Q: The target is a bacterial lipoprotein: MGSSAGNMPPTVKVAGGTLTDPQGLTLYTFDRDTAGKSACNGGCATNWPPLMAAPGTSAMGDYSVITRDDGAKQWAYRGKPLYRFSKDAKPGERTGDNFNNAWHAATP
The starting antibody Fv is: VH: QVQLVESGGGVVQPGRSLRLSCAASGFTFSDNDMHWVRQAPGKGLEWVAVILGGSGKTYSVDSVKGRFTISRDNSKNTLFLQMNSLRAEDTAVYYCAKEVLGDYGGNELDVWGQGTTVTVSS VL: QSVLTQPPSVSAAPGQKVTISCSGSSSISPVQDFSWYQQLPGTAPKLLIYDDNKRPSGIPDRFSGSKSGTSTTLGITGLQTGDEADYYCGTYDNSLKQPVFGGGTKLTVL

Structure prediction before any mutation:
Amino acid sequence: MGSSAGNMPPTVKVAGGTLTDPQGLTLYTFDRDTAGKSACNGGCATNWPPLMAAPGTSAMGDYSVITRDDGAKQWAYRGKPLYRFSKDAKPGERTGDNFNNAWHAATP
Amino acid sequence: QVQLVESGGGVVQPGRSLRLSCAASGFTFSDNDMHWVRQAPGKGLEWVAVILGGSGKTYSVDSVKGRFTISRDNSKNTLFLQMNSLRAEDTAVYYCAKEVLGDYGGNELDVWGQGTTVTVSS
Amino acid sequence: QSVLTQPPSVSAAPGQKVTISCSGSSSISPVQDFSWYQQLPGTAPKLLIYDDNKRPSGIPDRFSGSKSGTSTTLGITGLQTGDEADYYCGTYDNSLKQPVFGGGTKLTVL
Repeated sequence: MGSSAGNMPPTVKVAGGTLTDPQGLTLYTFDRDTAGKSACNGGCATNWPPLMAAPGTSAMGDYSVITRDDGAKQWAYRGKPLYRFSKDAKPGERTGDNFNNAWHAATP
Repeated sequence: QVQLVESGGGVVQPGRSLRLSCAASGFTFSDNDMHWVRQAPGKGLEWVAVILGGSGKTYSVDSVKGRFTISRDNSKNTLFLQMNSLRAEDTAVYYCAKEVLGDYGGNELDVWGQGTTVTVSS
Repeated sequence: QSVLTQPPSVSAAPGQKVTISCSGSSSISPVQDFSWYQQLPGTAPKLLIYDDNKRPSGIPDRFSGSKSGTSTTLGITGLQTGDEADYYCGTYDNSLKQPVFGGGTKLTVL
């Protein structure tokens, strides 16, 4: 279940039953997103920073890469774009879970 | 430009049903979460239900669960509220409302219809 | 009890400033944002403030919002008789998993 194996992006870990970034900050999905497309841009993306993928990055296992409206690349898990939440202050916080009944902590 | 128009209200006896409609125009209806909010005479606003744009998932206030069903027909840009087993306390003006994506990703009701009145009395 | 508590009424003279408070219960996440709605007599509500302190297009800057913890305050300066209305705060309650509104505040301009 480690984050270092070849079917998981280096920027994704599993901790406490959720997907996290390398620092342990919870990753989220957004219900208004559609397959391969982020609806969260501009100020939304400031508050819910996308989990960015480096240009040229290939899909890994259940993870794929989408192109945002501004051309940047974002990781998606099982077709759902992944984000952090700017108001989570510490590893393990999930203050964005069920936010506006549209944001959900991503689970493996 | 964005417009919501409710219809289907009326006077009914307790235990009966009504179906409310909300005709939407001026925006991409299928992309937007749509809400019903009600206001009893002389009272404040009470959220009733939402149907999400992308997933189509629905949520409703506990007092209407099992009785009210929110739905949408994206091909006709129409939101519905099926209200079964109506009670006197369901008497209200019913508004449909459009959610806009704010900087935190939801729950700003930026456009409201004029409302349709439902009166439940014997 | 109400998740969001507002005073039932406030009043002030034309040209003055008034504030309307909205206090959230412990069920409101401290990171949650707030909105405000104006309802003029006989009309549908209108969005006045979103994301705590932002105004939709067409809302004059004499309307302002602020947030402190789980409470929000609507400020109105330069009061006009046309501001007489009911004002509702709104947010999302993560425990109830639904939007909630305050009970409303009737503003009278005397």
What is the site like?

A: It is mostly loops, including Asp31 to Thr34 and Asp97 to Ala102, with Gly43, Cys44 and Asn47 in helical structure. Target residues have no prefix; H: and L: mark the antibody's heavy and light chains, each numbered sequentially. All structures and binding effects here are computed, not measured.

Q: I'm tempted to drop the trial combining H:K57R, H:L101A, H:D103P and L:Q32M. The start has no reliable pose, so its contacts are unknown. Would I miss a better binder?

A: No, drop it; predicted binding declines. This variant cannot be placed reliably either, so no contact explains why.

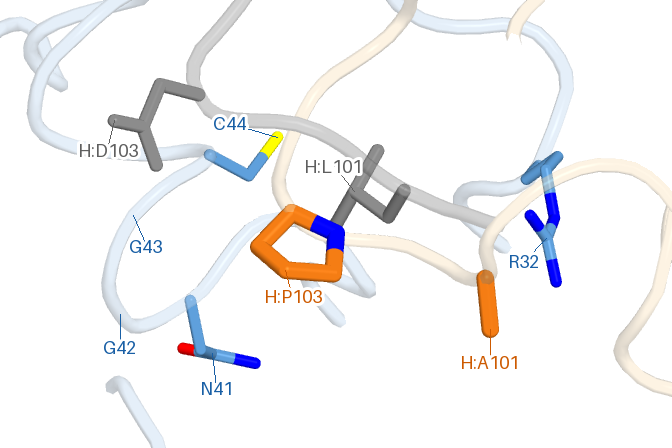
H:D103P and H:L101A near target Arg32 and Gly43, with the old binder laid onto the new pose, old side chains gray, new ones orange and target residues blue. Only one of the repeated predictions is pictured each time, with dashes for its possible hydrogen bonds; the text counts only contacts that most of the models share.

Q: Consider H:G102L, H:D103N and L:Q32Y, again on the start. Do they raise, lower or preserve binding?

A: They lower it, in the prediction. The pose remains uncertain, as does the cause, and the start stays.

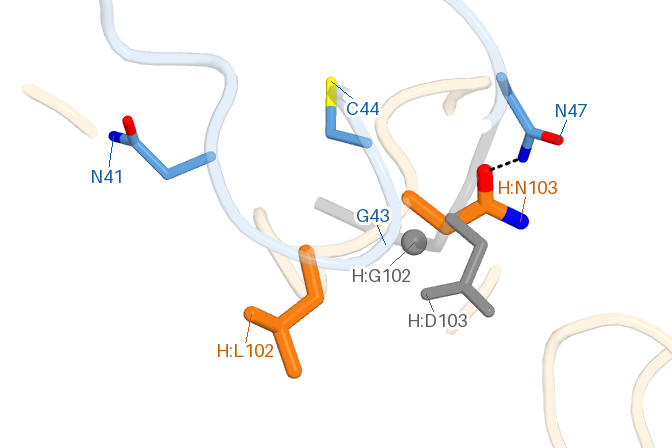
H:D103N and H:G102L near target Gly43 and Asn47.

Q: Sort H:D103E in CDR-H3, with L:Y92F and L:Q98A in CDR-L3: stronger binder, weaker binder or no change?

A: Stronger predicted binder, and now the best design so far. A pose emerges, with H:Glu103 against Gly43, L:Phe92 against Asn100 and Asn101, and L:Ala98 grazing Asn101. Glutamate's extra reach or the ring's lost hydroxyl may improve the fit, but this trial cannot separate them.

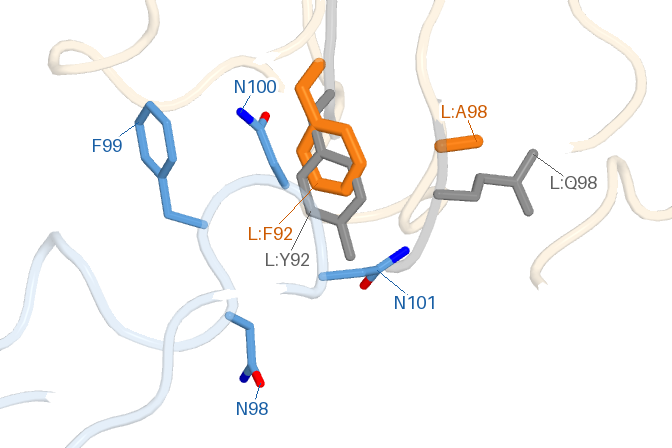
L:Y92F and L:Q98A near target Asn100 and Asn101.

Q: In CDR-H2, H:Leu52 rests on Asp31. In CDR-L1, L:Gln32 touches Phe99 and hydrogen-bonds to Asn100. Is H:L52S with L:Q32Y an upgrade?

A: Yes, a predicted upgrade, and both carry forward. H:Ser52 hydrogen-bonds to Asp31's backbone, while L:Tyr32 lies against Phe99 without the Asn100 bond. L:Val31 leaves Phe85, and L:Lys67 is no longer near the like-charged Lys87. A small polar residue may suit the exposed backbone, and an aromatic one Phe99.

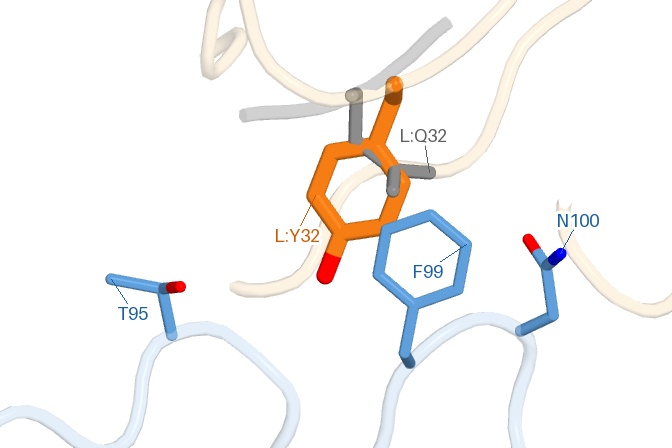
L:Q32Y near target Phe99 and Asn100.

Q: Characterise the effect of H:D33S, H:L101P, H:E103T and L:F92H. H:Asp33 salt-bridges Arg32, H:Leu101 contacts Phe30 and Arg32, H:Glu103 meets Gly43 and Asn47, and L:Phe92 meets Asn100 and Asn101.

A: Very unfavourable: predicted binding suffers badly, and no dependable pose remains. Removing a charge, constraining CDR-H3 with proline and making a ring polar could all contribute.

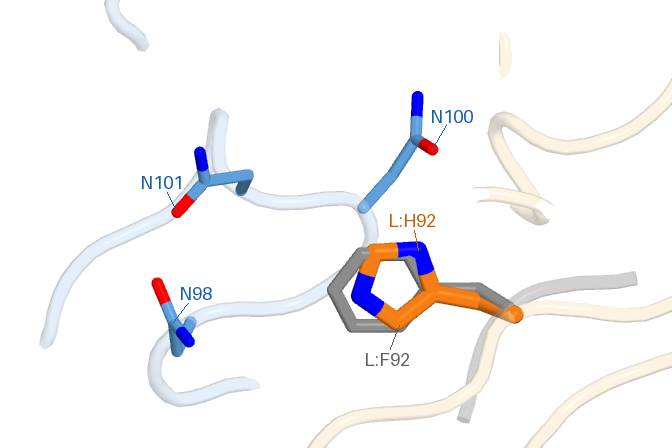
L:F92H near target Asn98, Asn100 and Asn101.

Q: I'm tempted to drop L:V31L, in CDR-L1, where the valine leans on Lys87. Would I miss a better binder?

A: No, drop it; predicted binding falls sharply and the pose becomes uncertain. The longer leucine may not fit these surroundings, though no contacts confirm that.

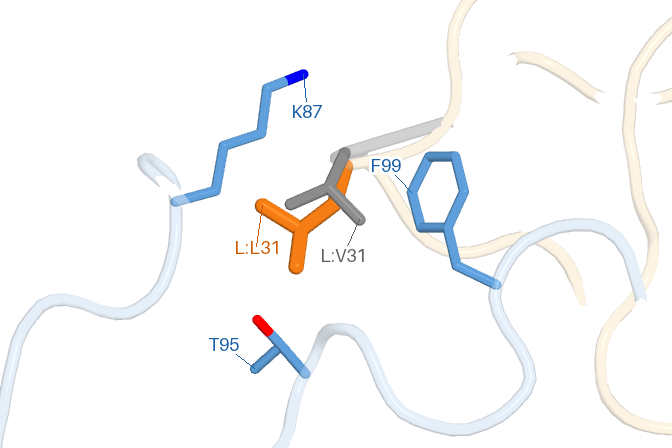
L:V31L near target Lys87, Thr95 and Phe99.

Q: Consider H:G54E, H:S55N, H:G105W and L:Y32W. H:Gly54 skims Asp31 to Thr34, H:Ser55 hydrogen-bonds to Asp31's backbone, H:Gly105 brushes residues including Phe30, Trp48 and Trp103, and L:Tyr32 meets Phe99. Does binding rise, fall or hold?

A: It is predicted to fall steeply, leaving no trustworthy pose. Both glycines lie close to the target, so large replacements may clash.

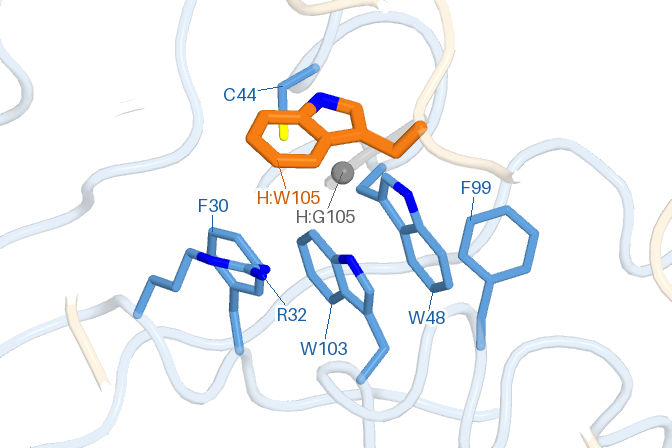
H:G105W near target Phe30, Trp48 and Trp103.

Q: Sort L:F92H alone, changing the ring against Asn100 and Asn101: stronger, weaker or no change?

A: A much weaker predicted binder. This mutation alone unsettles the pose. Smaller, more polar histidine probably cannot reproduce phenylalanine's packing, even against polar neighbours.

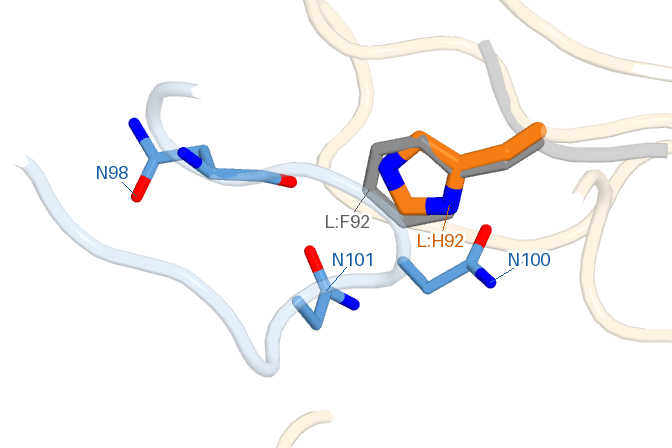
L:F92H beside target Asn100 and Asn101.

Q: H:Glu103 sits against Gly43, and its backbone hydrogen-bonds to Asn47. Is reverting with H:E103D an upgrade?

A: No, it's a predicted downgrade. Aspartate keeps the same contacts, so they don't explain the difference. Glutamate's extra methylene may allow a more comfortable fit.

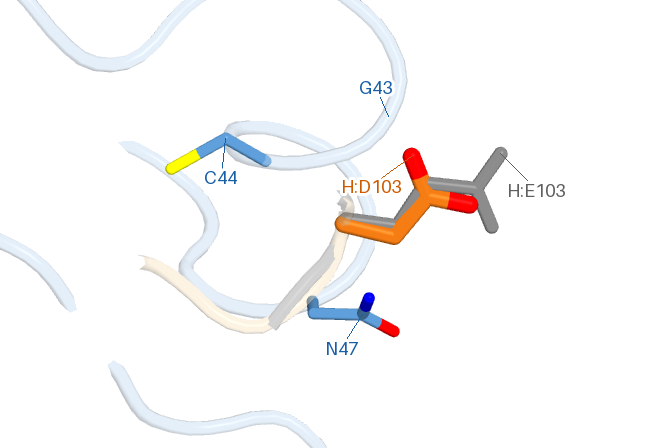
H:E103D near target Gly43, Cys44 and Asn47.

Q: Characterise H:L101P, H:E103D and L:D33H together. H:Leu101 lies against Phe30 and Arg32, H:Glu103 against Gly43, and L:Asp33 has no lasting contact.

A: Strongly unfavourable for modelled binding, with no clear pose. The loss exceeds that from H:E103D alone, perhaps because proline sacrifices leucine's packing, though L:D33H could contribute.

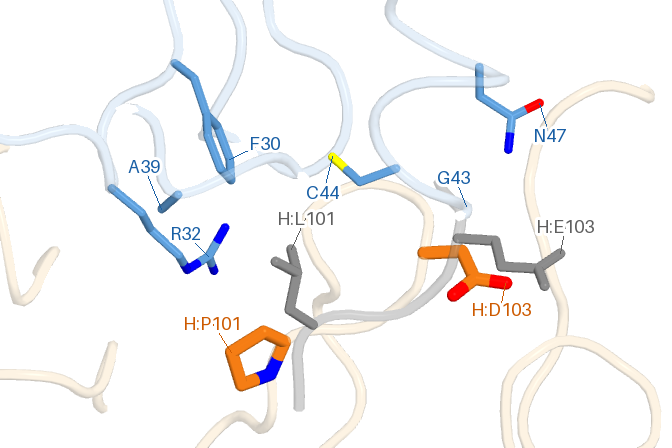
H:E103D and H:L101P near target Phe30, Arg32 and Gly43.

Q: I'm tempted to drop H:N32D, in CDR-H1, where the asparagine has no consistent target contact. Would I miss a better binder?

A: Yes, keep it; it is predicted to bind better and becomes the best design so far. H:Asp32 forms a salt bridge to Arg32, joining H:Asp33 and H:Glu99. Adding charge with little change in shape likely suits this arginine.

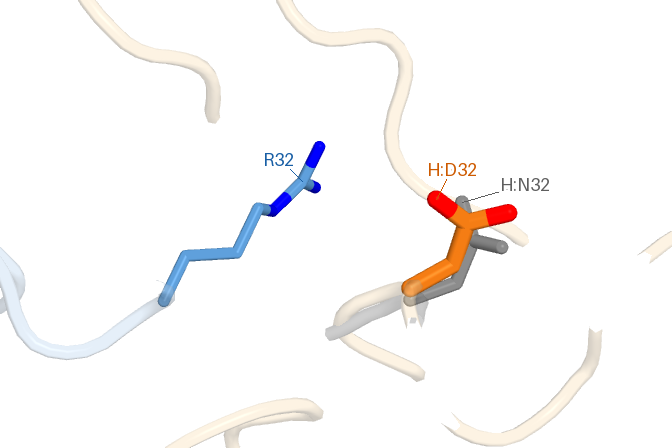
H:N32D near target Arg32.

Q: Consider H:E103Y, L:V31L and L:F92H. H:Glu103 meets Gly43 and Asn47, L:Val31 now touches Lys87 and Phe99, and L:Phe92 meets Asn100 and Asn101. Is binding raised, lowered or preserved?

A: Greatly lowered, in the prediction, with no reliable pose. Each light-chain mutation does that alone in earlier trials, so tyrosine's part is unknown.

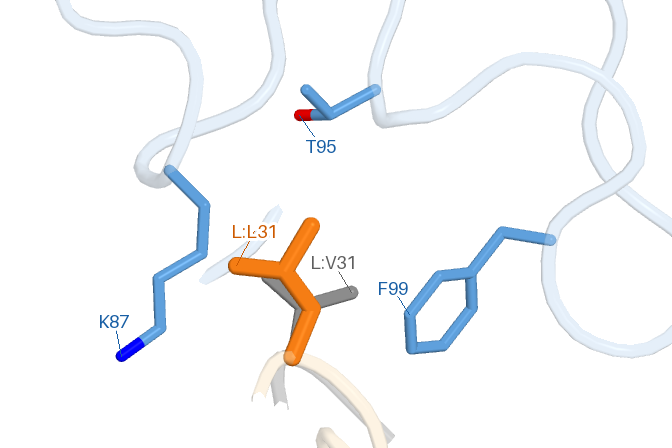
L:V31L beside target Lys87 and Phe99.

Q: Sort H:L109M, L:V31L, L:D33H and L:P99V. L:Val31 touches Lys87 and Phe99, L:Pro99 grazes Asn101, and H:Leu109 and L:Asp33 lack stable contacts. Stronger, weaker or no change?

A: Stronger, as modelled, and all four carry forward. L:Leu31 nestles against Phe85, Lys87, Thr95 and Phe99, and L:His33 brushes Phe99. H:Met109 and L:Val99 make no lasting contact. H:Ser55's side-chain hydrogen bond to Asp31 goes, as do H:Tyr59's to Asp31 and His104. Leucine's broader packing may compensate, but since it hurts alone earlier, its fit probably depends on the other changes.

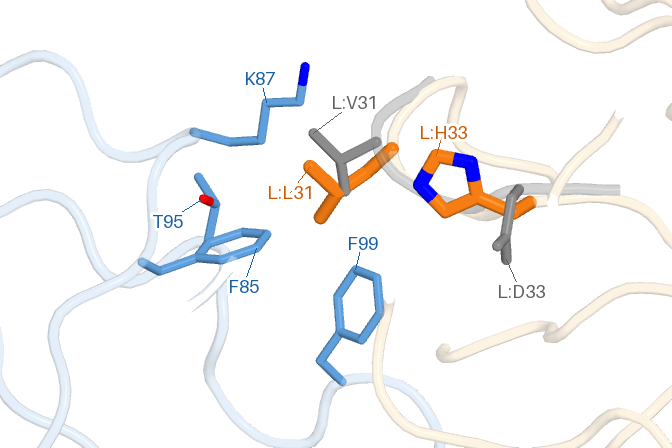
L:V31L and L:D33H near target Phe85, Lys87, Thr95 and Phe99.

Q: H:Asp33 salt-bridges Arg32, H:Ser55 bonds backbone to backbone with Asp31, L:Tyr32 rests on Phe99, and L:Ala98 grazes Asn101. Are H:D33E, H:S55N, L:Y32A and L:A98V together an upgrade?

A: No, a large predicted downgrade, and the pose shifts. H:Glu33 touches Arg32 without a salt bridge, H:Asn55 hydrogen-bonds to Asp31, and both new light-chain residues disengage. H:Asp32 loses its bridge too, while H:Ser52's bond and H:Lys57's packing at Asp31 disappear. New packing by H:Tyr104 on Gly43 and Cys44, and L:Asn94 on Phe99, apparently cannot compensate.

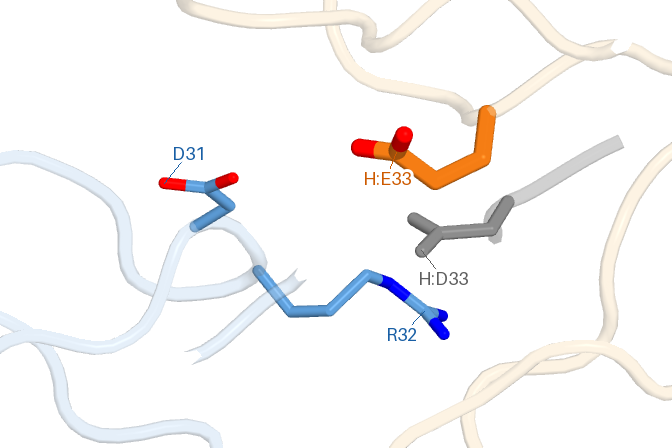
H:D33E near target Asp31 and Arg32.

Q: Characterise H:S52H, H:E99H and H:E103T. H:Ser52 bonds to Asp31's backbone, H:Glu99 salt-bridges Arg32, and H:Glu103 meets Gly43 and Asn47.

A: Unfavourable: predicted binding suffers. H:His52 touches Asp31 and Ala102 and bonds to Asn101's backbone, H:His99 hydrogen-bonds to Arg32, and H:Thr103 keeps glutamate's contacts. H:Ser55 and H:Tyr59 regain their bonds. However, the salt bridges from H:Glu99 and H:Asp32 vanish, and L:Leu31 leaves Phe85 and Phe99. Those losses probably outweigh the added hydrogen bonds.

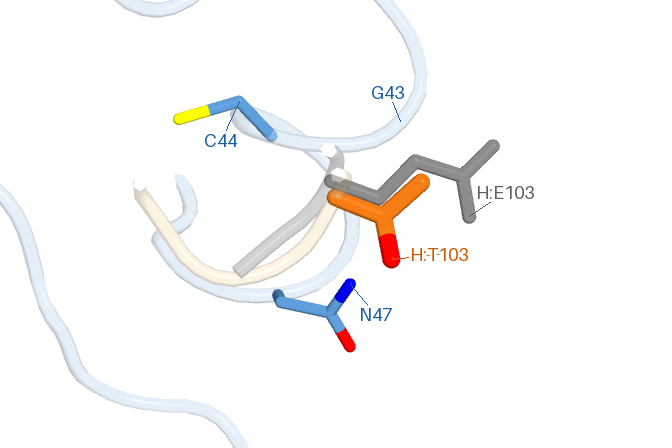
H:E103T near target Gly43, Cys44 and Asn47.

Q: Which design is best overall?

A: The one carrying H:N32D, H:L52S, H:D103E, H:L109M, L:V31L, L:Q32Y, L:D33H, L:Y92F, L:Q98A and L:P99V. It has a confidently modelled interface and is predicted to bind far better than the start: VH: QVQLVESGGGVVQPGRSLRLSCAASGFTFSDDDMHWVRQAPGKGLEWVAVISGGSGKTYSVDSVKGRFTISRDNSKNTLFLQMNSLRAEDTAVYYCAKEVLGEYGGNEMDVWGQGTTVTVSS VL: QSVLTQPPSVSAAPGQKVTISCSGSSSISPLYHFSWYQQLPGTAPKLLIYDDNKRPSGIPDRFSGSKSGTSTTLGITGLQTGDEADYYCGTFDNSLKAVVFGGGTKLTVL

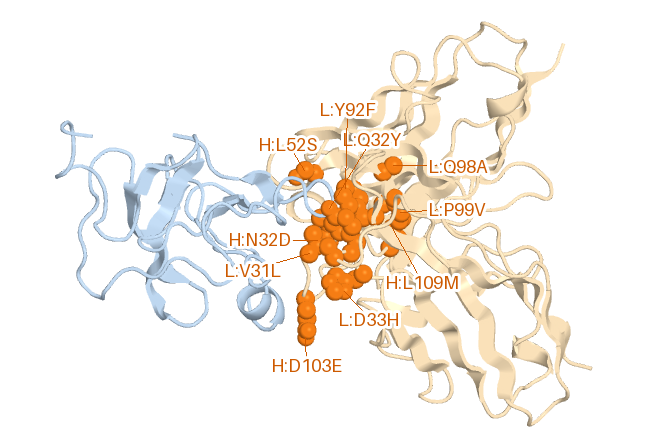
The final complex, with the target pale blue, the binder pale orange and side chains that differ from the start as orange spheres.

Q: What does this target want from a binder?

A: The predictions favour acids around Arg32, namely H:Asp32, H:Asp33 and H:Glu99, with hydrophobic H:Leu101 alongside. They favour small polar H:Ser52 and H:Ser55 at Asp31's backbone, and H:Glu103 over aspartate near Gly43. In the light chain they favour aromatic packing, with L:Phe92 on Asn100 and Asn101 and L:Tyr32 on Phe99. L:Leu31 suits the Phe85 and Phe99 patch only in combination with other changes.

They argue against histidine in place of L:Phe92. Less certainly, since these mutations come in groups, they argue against removing the acids, replacing H:Leu101 with proline, or adding bulk at H:Gly54 and H:Gly105.